Student: The target is the copper chaperone CopZ from Clostridia: MEKKLLIEGMSCNHCVNHVRTALTEDIKGVEVREVSLDGKYAIVNMDDSVKEEELKALIEDLGFQLIAIQ

The starting design is an antibody Fv: VH: QVQLQQSGPGLVKPSQTLSLTCGISGDSISSSFVVWNWLRQSPSRGLEWLGRTPQGPFPRNDYAVSMKSRITINPDTSRNQFSLQLNSVTPEDTAVYYCARYERYGGSGHPEGFDVWGRGTLVTVSS VL: QSVLTQPPSASGTPGQRVTISCSGSSSNIDLDSINWYQQVPGKPPKLLIYYDDDRPSGVSDRFSGSKSGTSASLAISGLQSEDEADYYCEARDLSLRVDVFGGGTKLTVL

The predicted pose of the binder on its target:
Amino acid sequence: MEKKLLIEGMSCNHCVNHVRTALTEDIKGVEVREVSLDGKYAIVNMDDSVKEEELKALIEDLGFQLIAIQ
Amino acid sequence: QVQLQQSGPGLVKPSQTLSLTCGISGDSISSSFVVWNWLRQSPSRGLEWLGRTPQGPFPRNDYAVSMKSRITINPDTSRNQFSLQLNSVTPEDTAVYYCARYERYGGSGHPEGFDVWGRGTLVTVSS
Amino acid sequence: QSVLTQPPSASGTPGQRVTISCSGSSSNIDLDSINWYQQVPGKPPKLLIYYDDDRPSGVSDRFSGSKSGTSASLAISGLQSEDEADYYCEARDLSLRVDVFGGGTKLTVL
Repeated sequence: MEKKLLIEGMSCNHCVNHVRTALTEDIKGVEVREVSLDGKYAIVNMDDSVKEEELKALIEDLGFQLIAIQ
Repeated sequence: QVQLQQSGPGLVKPSQTLSLTCGISGDSISSSFVVWNWLRQSPSRGLEWLGRTPQGPFPRNDYAVSMKSRITINPDTSRNQFSLQLNSVTPEDTAVYYCARYERYGGSGHPEGFDVWGRGTLVTVSS
Repeated sequence: QSVLTQPPSASGTPGQRVTISCSGSSSNIDLDSINWYQQVPGKPPKLLIYYDDDRPSGVSDRFSGSKSGTSASLAISGLQSEDEADYYCEARDLSLRVDVFGGGTKLTVL
């Protein structure tokens, strides 16, 4: 259920806010625990209904790269 | 080029419903990552945000706290427009009303914020 | 309700630098996303600054934004007569999911 999203392209706090907001407001079944600019990751809880390809598409539509889901 | 075309009566009697419509050209009301808003402006209150259409997969409107009991904003996807209804108006509701697009995720070449505005509609509430 | 407080007026002479403050009343205001708008009489507001300090294409670099603690500032350098307008700050209230505007600042160029 808890996943670590490795994200490239977040260069400032605005980017962190965009990722947090999109994961909270633009996809169902995701709860954001943390977004780290320096660490280049987001920690989320995802329920079973969340499609990983939808998650990837959301991050990439913001202009970032989802490198891995751990 | 995105343009917003406002329409509706400029005079409304007290206790009646104010109704305005905002037509969208050059964009879609269903466009991702934007939300469609109503605002108003008067000399005594300045610029006030009133509410917005639902965003994302969640079917909720957001409304100003002071307006929640009287306001309804409805998208109309078939006409590419959205409306404002404000019930039980008083002379304090006299204002210039604006519709506006809010870009939620600005990027290269796309600023974030209220980036497109209608021209405004003066609505006077008077007997 | 959360409030964004601006001075009601500001003034300067051509060539001067003027600042306009915007202060949030609570920690629920997202000060990292302060936007600024310029409104010339008879026209709708125009987005001037977003992300606290970024400018849309076509906005002069004489306009800049900054943030410190619970407040933000709009600065106008090299003041010109066409800068005479009303200026509004705007931010999200994170707890209520609403937008909040400041009361506006009328800038007079003397």

How does it sit?

Tutor: Nothing here is measured; all structures and outcomes come from prediction. H: and L: mark the heavy and light chains, each numbered sequentially, and unprefixed residues are the target's.

In CDR-H3, H:Tyr105 lies against helical His18, Thr21, Ala22 and Leu62, hydrogen bonding to Asp26 and the Ala22 backbone. H:Arg104 forms salt bridges with Glu25 and Asp26, and H:Glu112 hydrogen bonds to His18. CDR-H2 covers Glu25 through Lys28, L:Arg97 pairs with Glu25, and L:Tyr51 meets His14 and His18.

Student: Would H:phenylalanine 33 to histidine with L:leucine 94 to aspartate make a stronger or weaker candidate?

Tutor: Neither; the prediction is equivalent, so we keep the start. Histidine gives up CDR-H1's packing on Leu58, Asp61 and Leu62, and aspartate puts negative charge near Glu25. New hydrogen bonds elsewhere, to His14 and His18, may compensate.

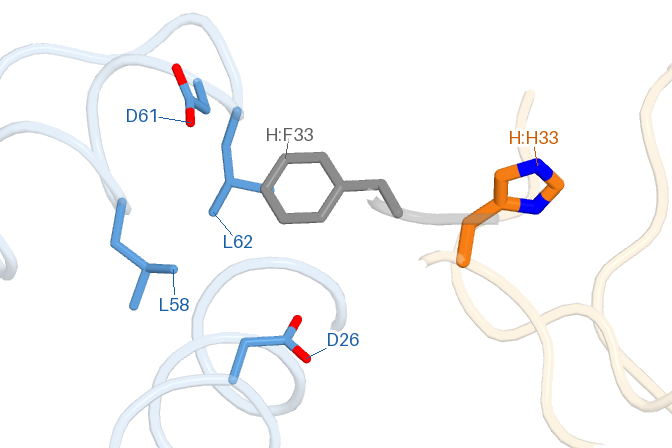
H:phenylalanine 33 to histidine near Leu58, Asp61 and Leu62, with the old side chain gray, the new orange and target residues blue. Only one of the repeated predictions is pictured each time, with dashes for its possible hydrogen bonds; the discussion ignores those that don't recur across predictions.

Student: Do H:proline 57 to leucine, H:arginine 60 to histidine and L:aspartate 54 to glutamate strengthen binding?

Tutor: No, predicted binding stays about the same, and none is kept. H:Leu57 trades Lys28 for Glu54 and gains a backbone hydrogen bond with Asp26. H:His60 grazes Lys28. The longer L:Glu54 hydrogen bonds to His14, but L:Tyr51 loses its bond to His18.

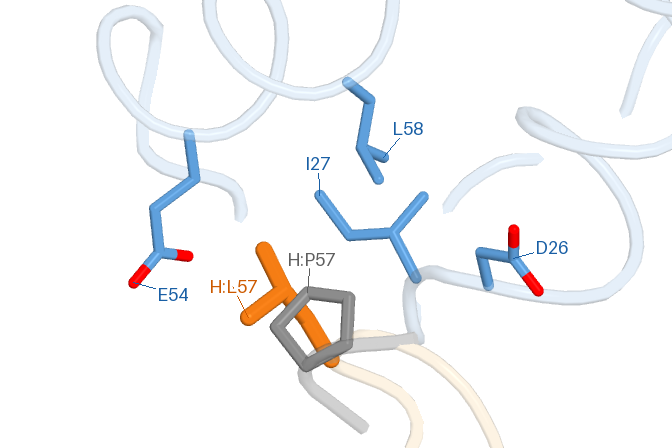
H:proline 57 to leucine, overlaid near Asp26, Ile27 and Glu54.

Student: Judge H:arginine 60 to histidine with L:serine 33 to proline: does binding drop?

Tutor: No, it is predicted to climb, making this the best design so far. H:His60 brushes Glu25, where arginine had no steady contact. In CDR-L1, proline's ring newly rests on Asn17, and neighboring L:Asp32 gains a salt bridge with Arg20. Proline may steady that loop, though neither substitution is isolated.

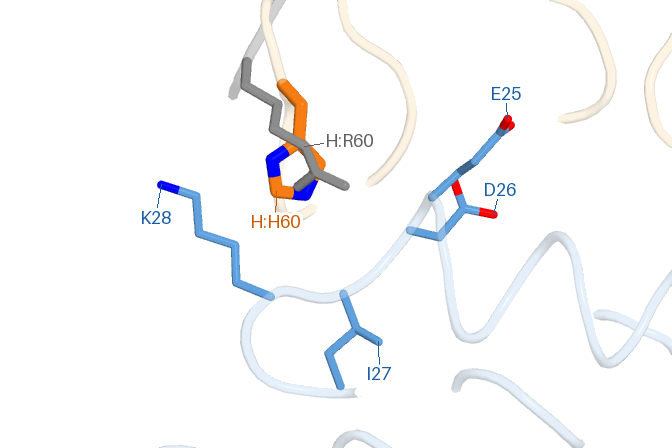
H:arginine 60 to histidine, overlaid near Glu25 through Lys28.

Student: From there, is a mutant with H:phenylalanine 58 to leucine, H:histidine 60 to arginine and L:aspartate 54 to glutamate stronger or weaker?

Tutor: It looks equivalent in the model and is set aside. H:Phe58 has no steady contact in this pose, and leucine only skims Ile27 and Lys28. Position 60 loses its faint touch, while L:Glu54 rests on His14 instead of hydrogen bonding.

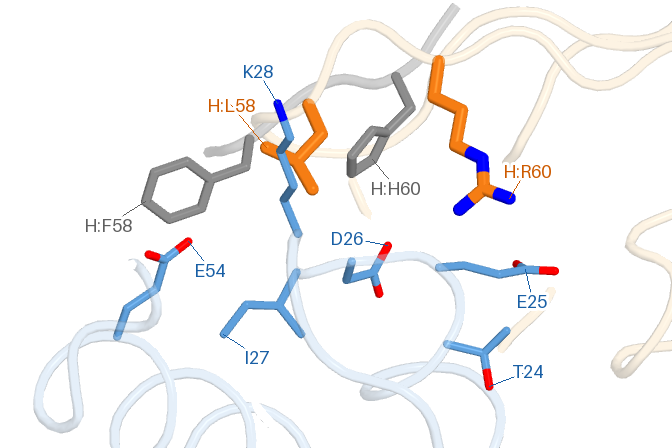
H:phenylalanine 58 to leucine and H:histidine 60 to arginine near Thr24 through Lys28.

Student: Do H:histidine 60 to arginine, H:glutamate 103 to glutamine and H:histidine 110 to aspartate strengthen binding?

Tutor: No, predicted binding hardly moves, so none is adopted. The two CDR-H3 positions have no steady target contact before or after, and position 60 has little to lose here.

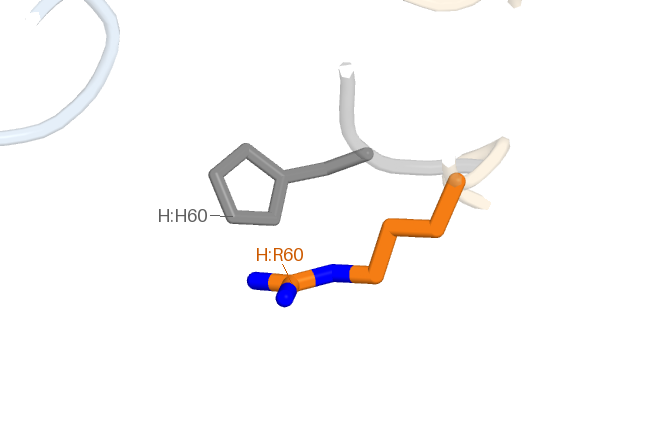
H:histidine 60 to arginine, overlaid, with no target residue close enough to draw.

Student: Judge L:leucine 31 to tryptophan with L:tyrosine 51 to lysine: does binding drop?

Tutor: Yes, the prediction drops, and we discard both. Tryptophan keeps the backbone hydrogen bond to Arg20 and adds packing. But CDR-L2's tyrosine spans Asn13, His14 and Asn17, bonding to the Asn13 backbone, whereas lysine reaches only His14. A broad ring probably covers this surface better.

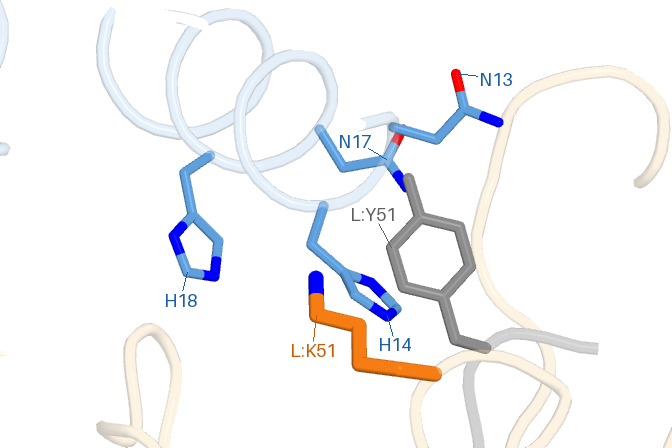
L:tyrosine 51 to lysine near Asn13, His14 and Asn17.

Student: Would H:tyrosine 105 to methionine with H:glutamate 112 to aspartate be stronger or weaker?

Tutor: Much weaker, the model suggests, so neither stays. It cannot place this mutant reliably, leaving the new contacts unknown. Methionine lacks the ring and hydroxyl that suit tyrosine's partly polar site, and the shorter aspartate may miss His18.

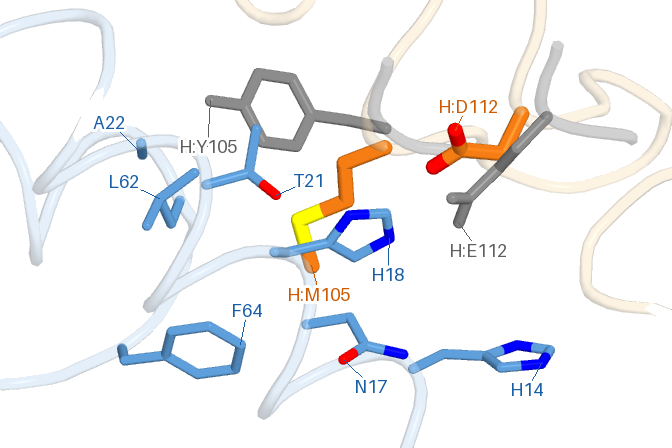
H:tyrosine 105 to methionine and H:glutamate 112 to aspartate near His18, Thr21, Ala22 and Leu62.

Student: Do H:valine 35 to alanine, H:histidine 110 to aspartate and L:aspartate 54 to glutamate strengthen binding?

Tutor: Yes, predicted binding strengthens, and this becomes the best design so far. Neither heavy-chain position contacts the target steadily, and L:Glu54 simply preserves the His14 hydrogen bond. Elsewhere, H:Arg52 now meets Glu25, while H:Pro57 and H:Phe58 settle on hydrophobic Leu58. That suggests an indirect repositioning of CDR-H2.

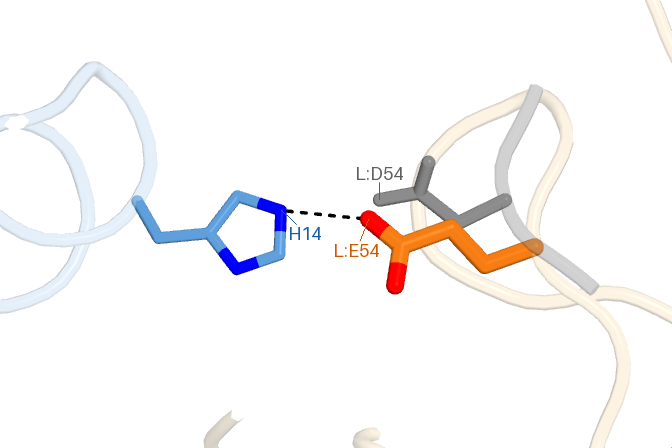
L:aspartate 54 to glutamate beside His14.

Student: Judge H:proline 54 to alanine, L:leucine 94 to alanine and L:arginine 97 to aspartate: does binding drop?

Tutor: Yes, it drops in the prediction, and all are rejected. In CDR-L3, leucine by now lies against Arg20, Thr21 and Thr24, and arginine hydrogen bonds to the Thr24 and Val30 backbones. Both replacements lose these contacts, plausibly because alanine is too small and aspartate cannot donate such bonds. Proline's light touch on Glu25 and Asp26 also goes.

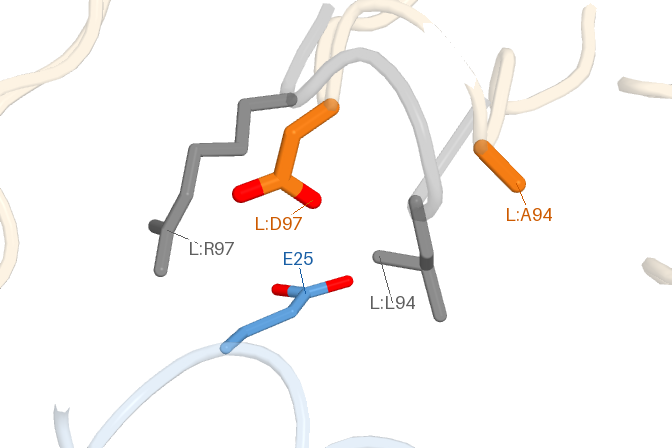
L:leucine 94 to alanine and L:arginine 97 to aspartate, overlaid near Glu25.

Student: Would H:glutamate 112 to leucine, L:tyrosine 51 to histidine and L:leucine 94 to isoleucine make a stronger or weaker candidate?

Tutor: Far weaker by prediction, so none is kept. No trustworthy pose emerges, which makes explanations tentative. Leucine cannot replace glutamate's hydrogen bond to His18, while the smaller histidine and differently branched isoleucine could disturb packing on His14 and around Thr21, respectively.

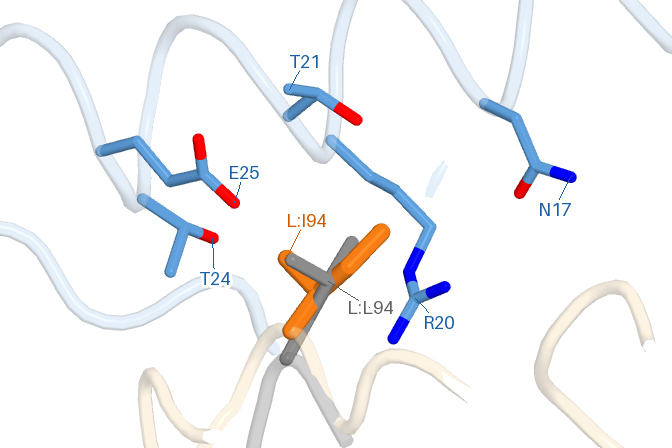
L:leucine 94 to isoleucine, laid onto the earlier pose near Arg20, Thr21 and Thr24.

Student: Do H:histidine 60 to asparagine and L:proline 33 to serine strengthen binding?

Tutor: No, predicted binding gets much weaker, and we keep neither. In the best design so far, H:His60 hydrogen bonds to the backbones of Thr24, Glu25 and Ile27 and nestles against Glu25, Ile27 and Lys28. Asparagine retains only Lys28. Serine loses Asn17, and the L:Asp32 salt bridge disappears too.

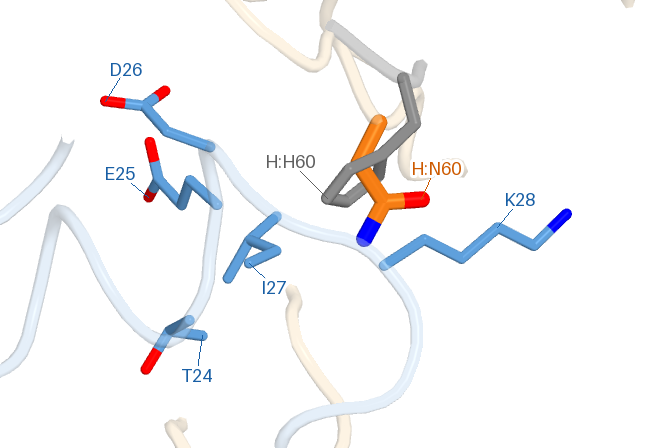
H:histidine 60 to asparagine near Thr24 through Lys28.

Student: Judge H:proline 54 to alanine, H:proline 57 to leucine and H:histidine 60 to arginine: does binding drop?

Tutor: Yes, steeply in the model, so these go too. Alanine loses contact, leucine only grazes Leu58 and nearby acids, and arginine forfeits histidine's backbone bonds. Arginine is tolerated earlier, perhaps because histidine has yet to make those bonds. Removing two prolines may also loosen CDR-H2.

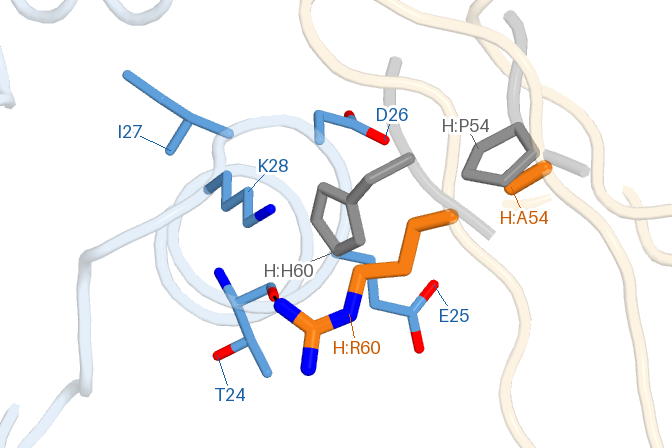
H:histidine 60 to arginine and H:proline 54 to alanine near Thr24 through Lys28.

Student: Would H:glycine 56 to leucine, H:proline 57 to arginine and H:tyrosine 105 to threonine be stronger or weaker?

Tutor: Much weaker, as predicted, and none is retained. Leucine loses glycine's slight contact with Asp26, and arginine exchanges Leu58 packing for an Asp61 salt bridge. Threonine keeps only His18, losing both of tyrosine's hydrogen bonds, probably more than the bridge repays.

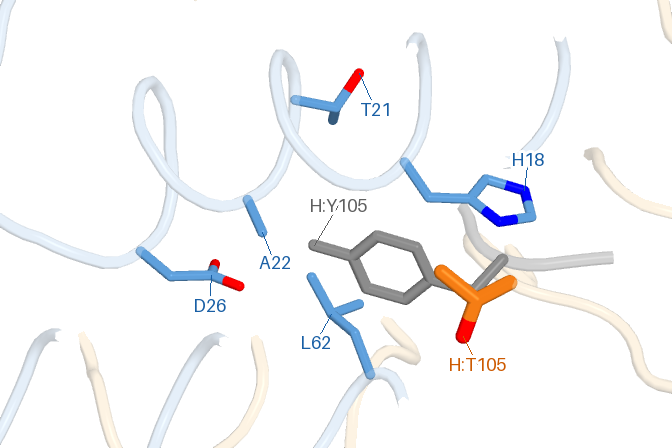
H:tyrosine 105 to threonine near His18, Thr21, Ala22, Asp26 and Leu62.

Student: Do H:alanine 35 to valine, H:histidine 60 to arginine and L:proline 33 to serine strengthen binding?

Tutor: No, predicted binding falls sharply, so these reversions are dropped. Arginine and serine lose their predecessors' contacts. Valine makes no steady contact either, but H:Pro57 slips from Leu58 back to Asp26 and Ile27, suggesting the earlier repositioning is undone.

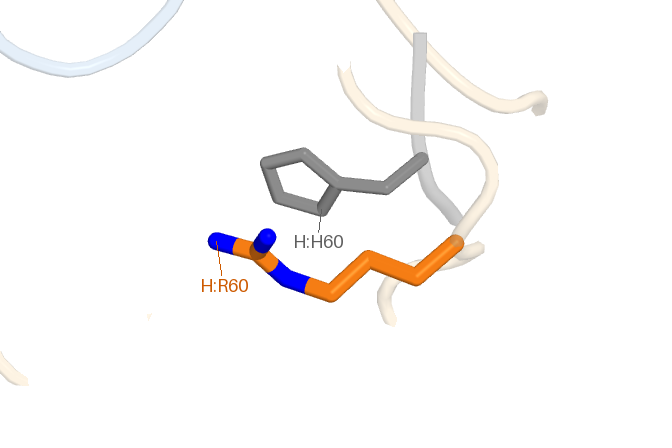
H:histidine 60 to arginine, overlaid, with no target residue within drawing range.

Student: Judge H:phenylalanine 33 to histidine with H:glutamate 103 to tyrosine: does binding drop?

Tutor: No, the prediction climbs, giving a new best design so far. Phenylalanine only brushes Asp61 by now, and neither new residue holds a steady contact. L:Tyr51 regains its His18 hydrogen bond while H:Arg104 leaves Thr21, but the contacts do not clearly explain the gain.

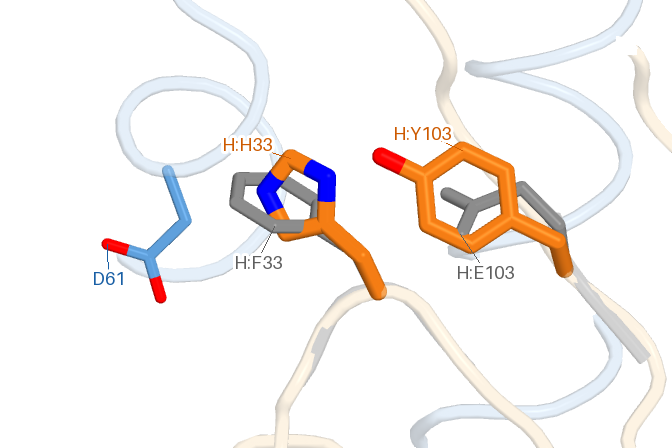
H:phenylalanine 33 to histidine and H:glutamate 103 to tyrosine, shown with Asp61.

Student: Would H:glycine 106 to serine with L:proline 33 to valine be stronger or weaker?

Tutor: Weaker, the model indicates, so neither is adopted. Serine, like glycine, just grazes His18. Valine meets Asn17 more loosely than proline, and both H:His60 and L:Leu94 lose a contact with Thr24. Changes in loop shape may be responsible.

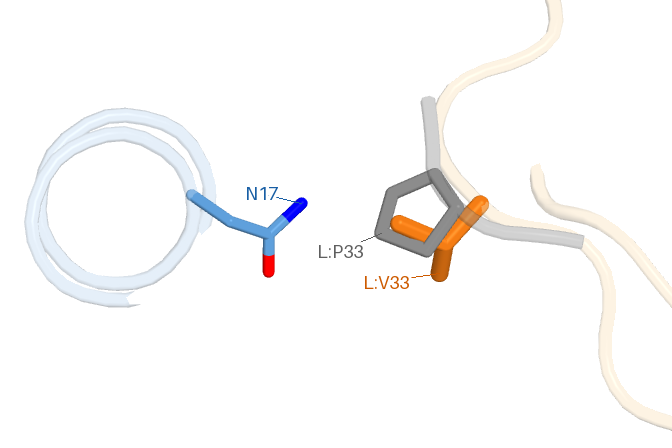
L:proline 33 to valine beside Asn17.

Student: Which design is best overall?

Tutor: The one carrying H:His33, H:Ala35, H:His60, H:Tyr103, H:Asp110, L:Pro33 and L:Glu54. It has a confidently modelled interface and is predicted to bind far better than the start: VH: QVQLQQSGPGLVKPSQTLSLTCGISGDSISSSHVAWNWLRQSPSRGLEWLGRTPQGPFPHNDYAVSMKSRITINPDTSRNQFSLQLNSVTPEDTAVYYCARYYRYGGSGDPEGFDVWGRGTLVTVSS VL: QSVLTQPPSASGTPGQRVTISCSGSSSNIDLDPINWYQQVPGKPPKLLIYYDDERPSGVSDRFSGSKSGTSASLAISGLQSEDEADYYCEARDLSLRVDVFGGGTKLTVL

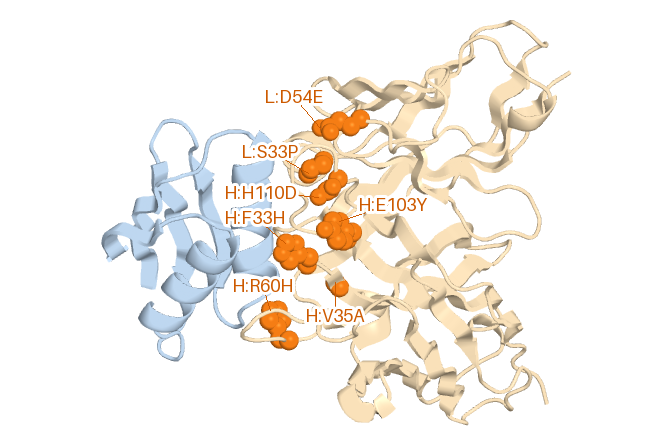
The final complex, with the target pale blue, the binder pale orange and changed side chains as orange spheres.

Student: What does this target want from a binder?

Tutor: The predictions favor tyrosine at H:105, combining helix packing with hydrogen bonding, and arginines at H:52, H:104 and L:92 around the acidic Glu25 and Asp26. Exposed backbone suits hydrogen bond donors, H:His60 and L:Arg97. His14, Asn17 and His18 suit L:Tyr51, L:Pro33 and glutamates at L:54 and H:112, while Arg20 pairs with L:Asp32. Nonpolar H:Pro57 and H:Phe58 cover Leu58, and L:Leu94 lies along the helix.

Although the substitutions come in groups, the predictions argue against shrinking either contacting tyrosine, replacing H:Glu112, reversing the charge at L:97, or removing H:His60 or L:Pro33 once their contacts form.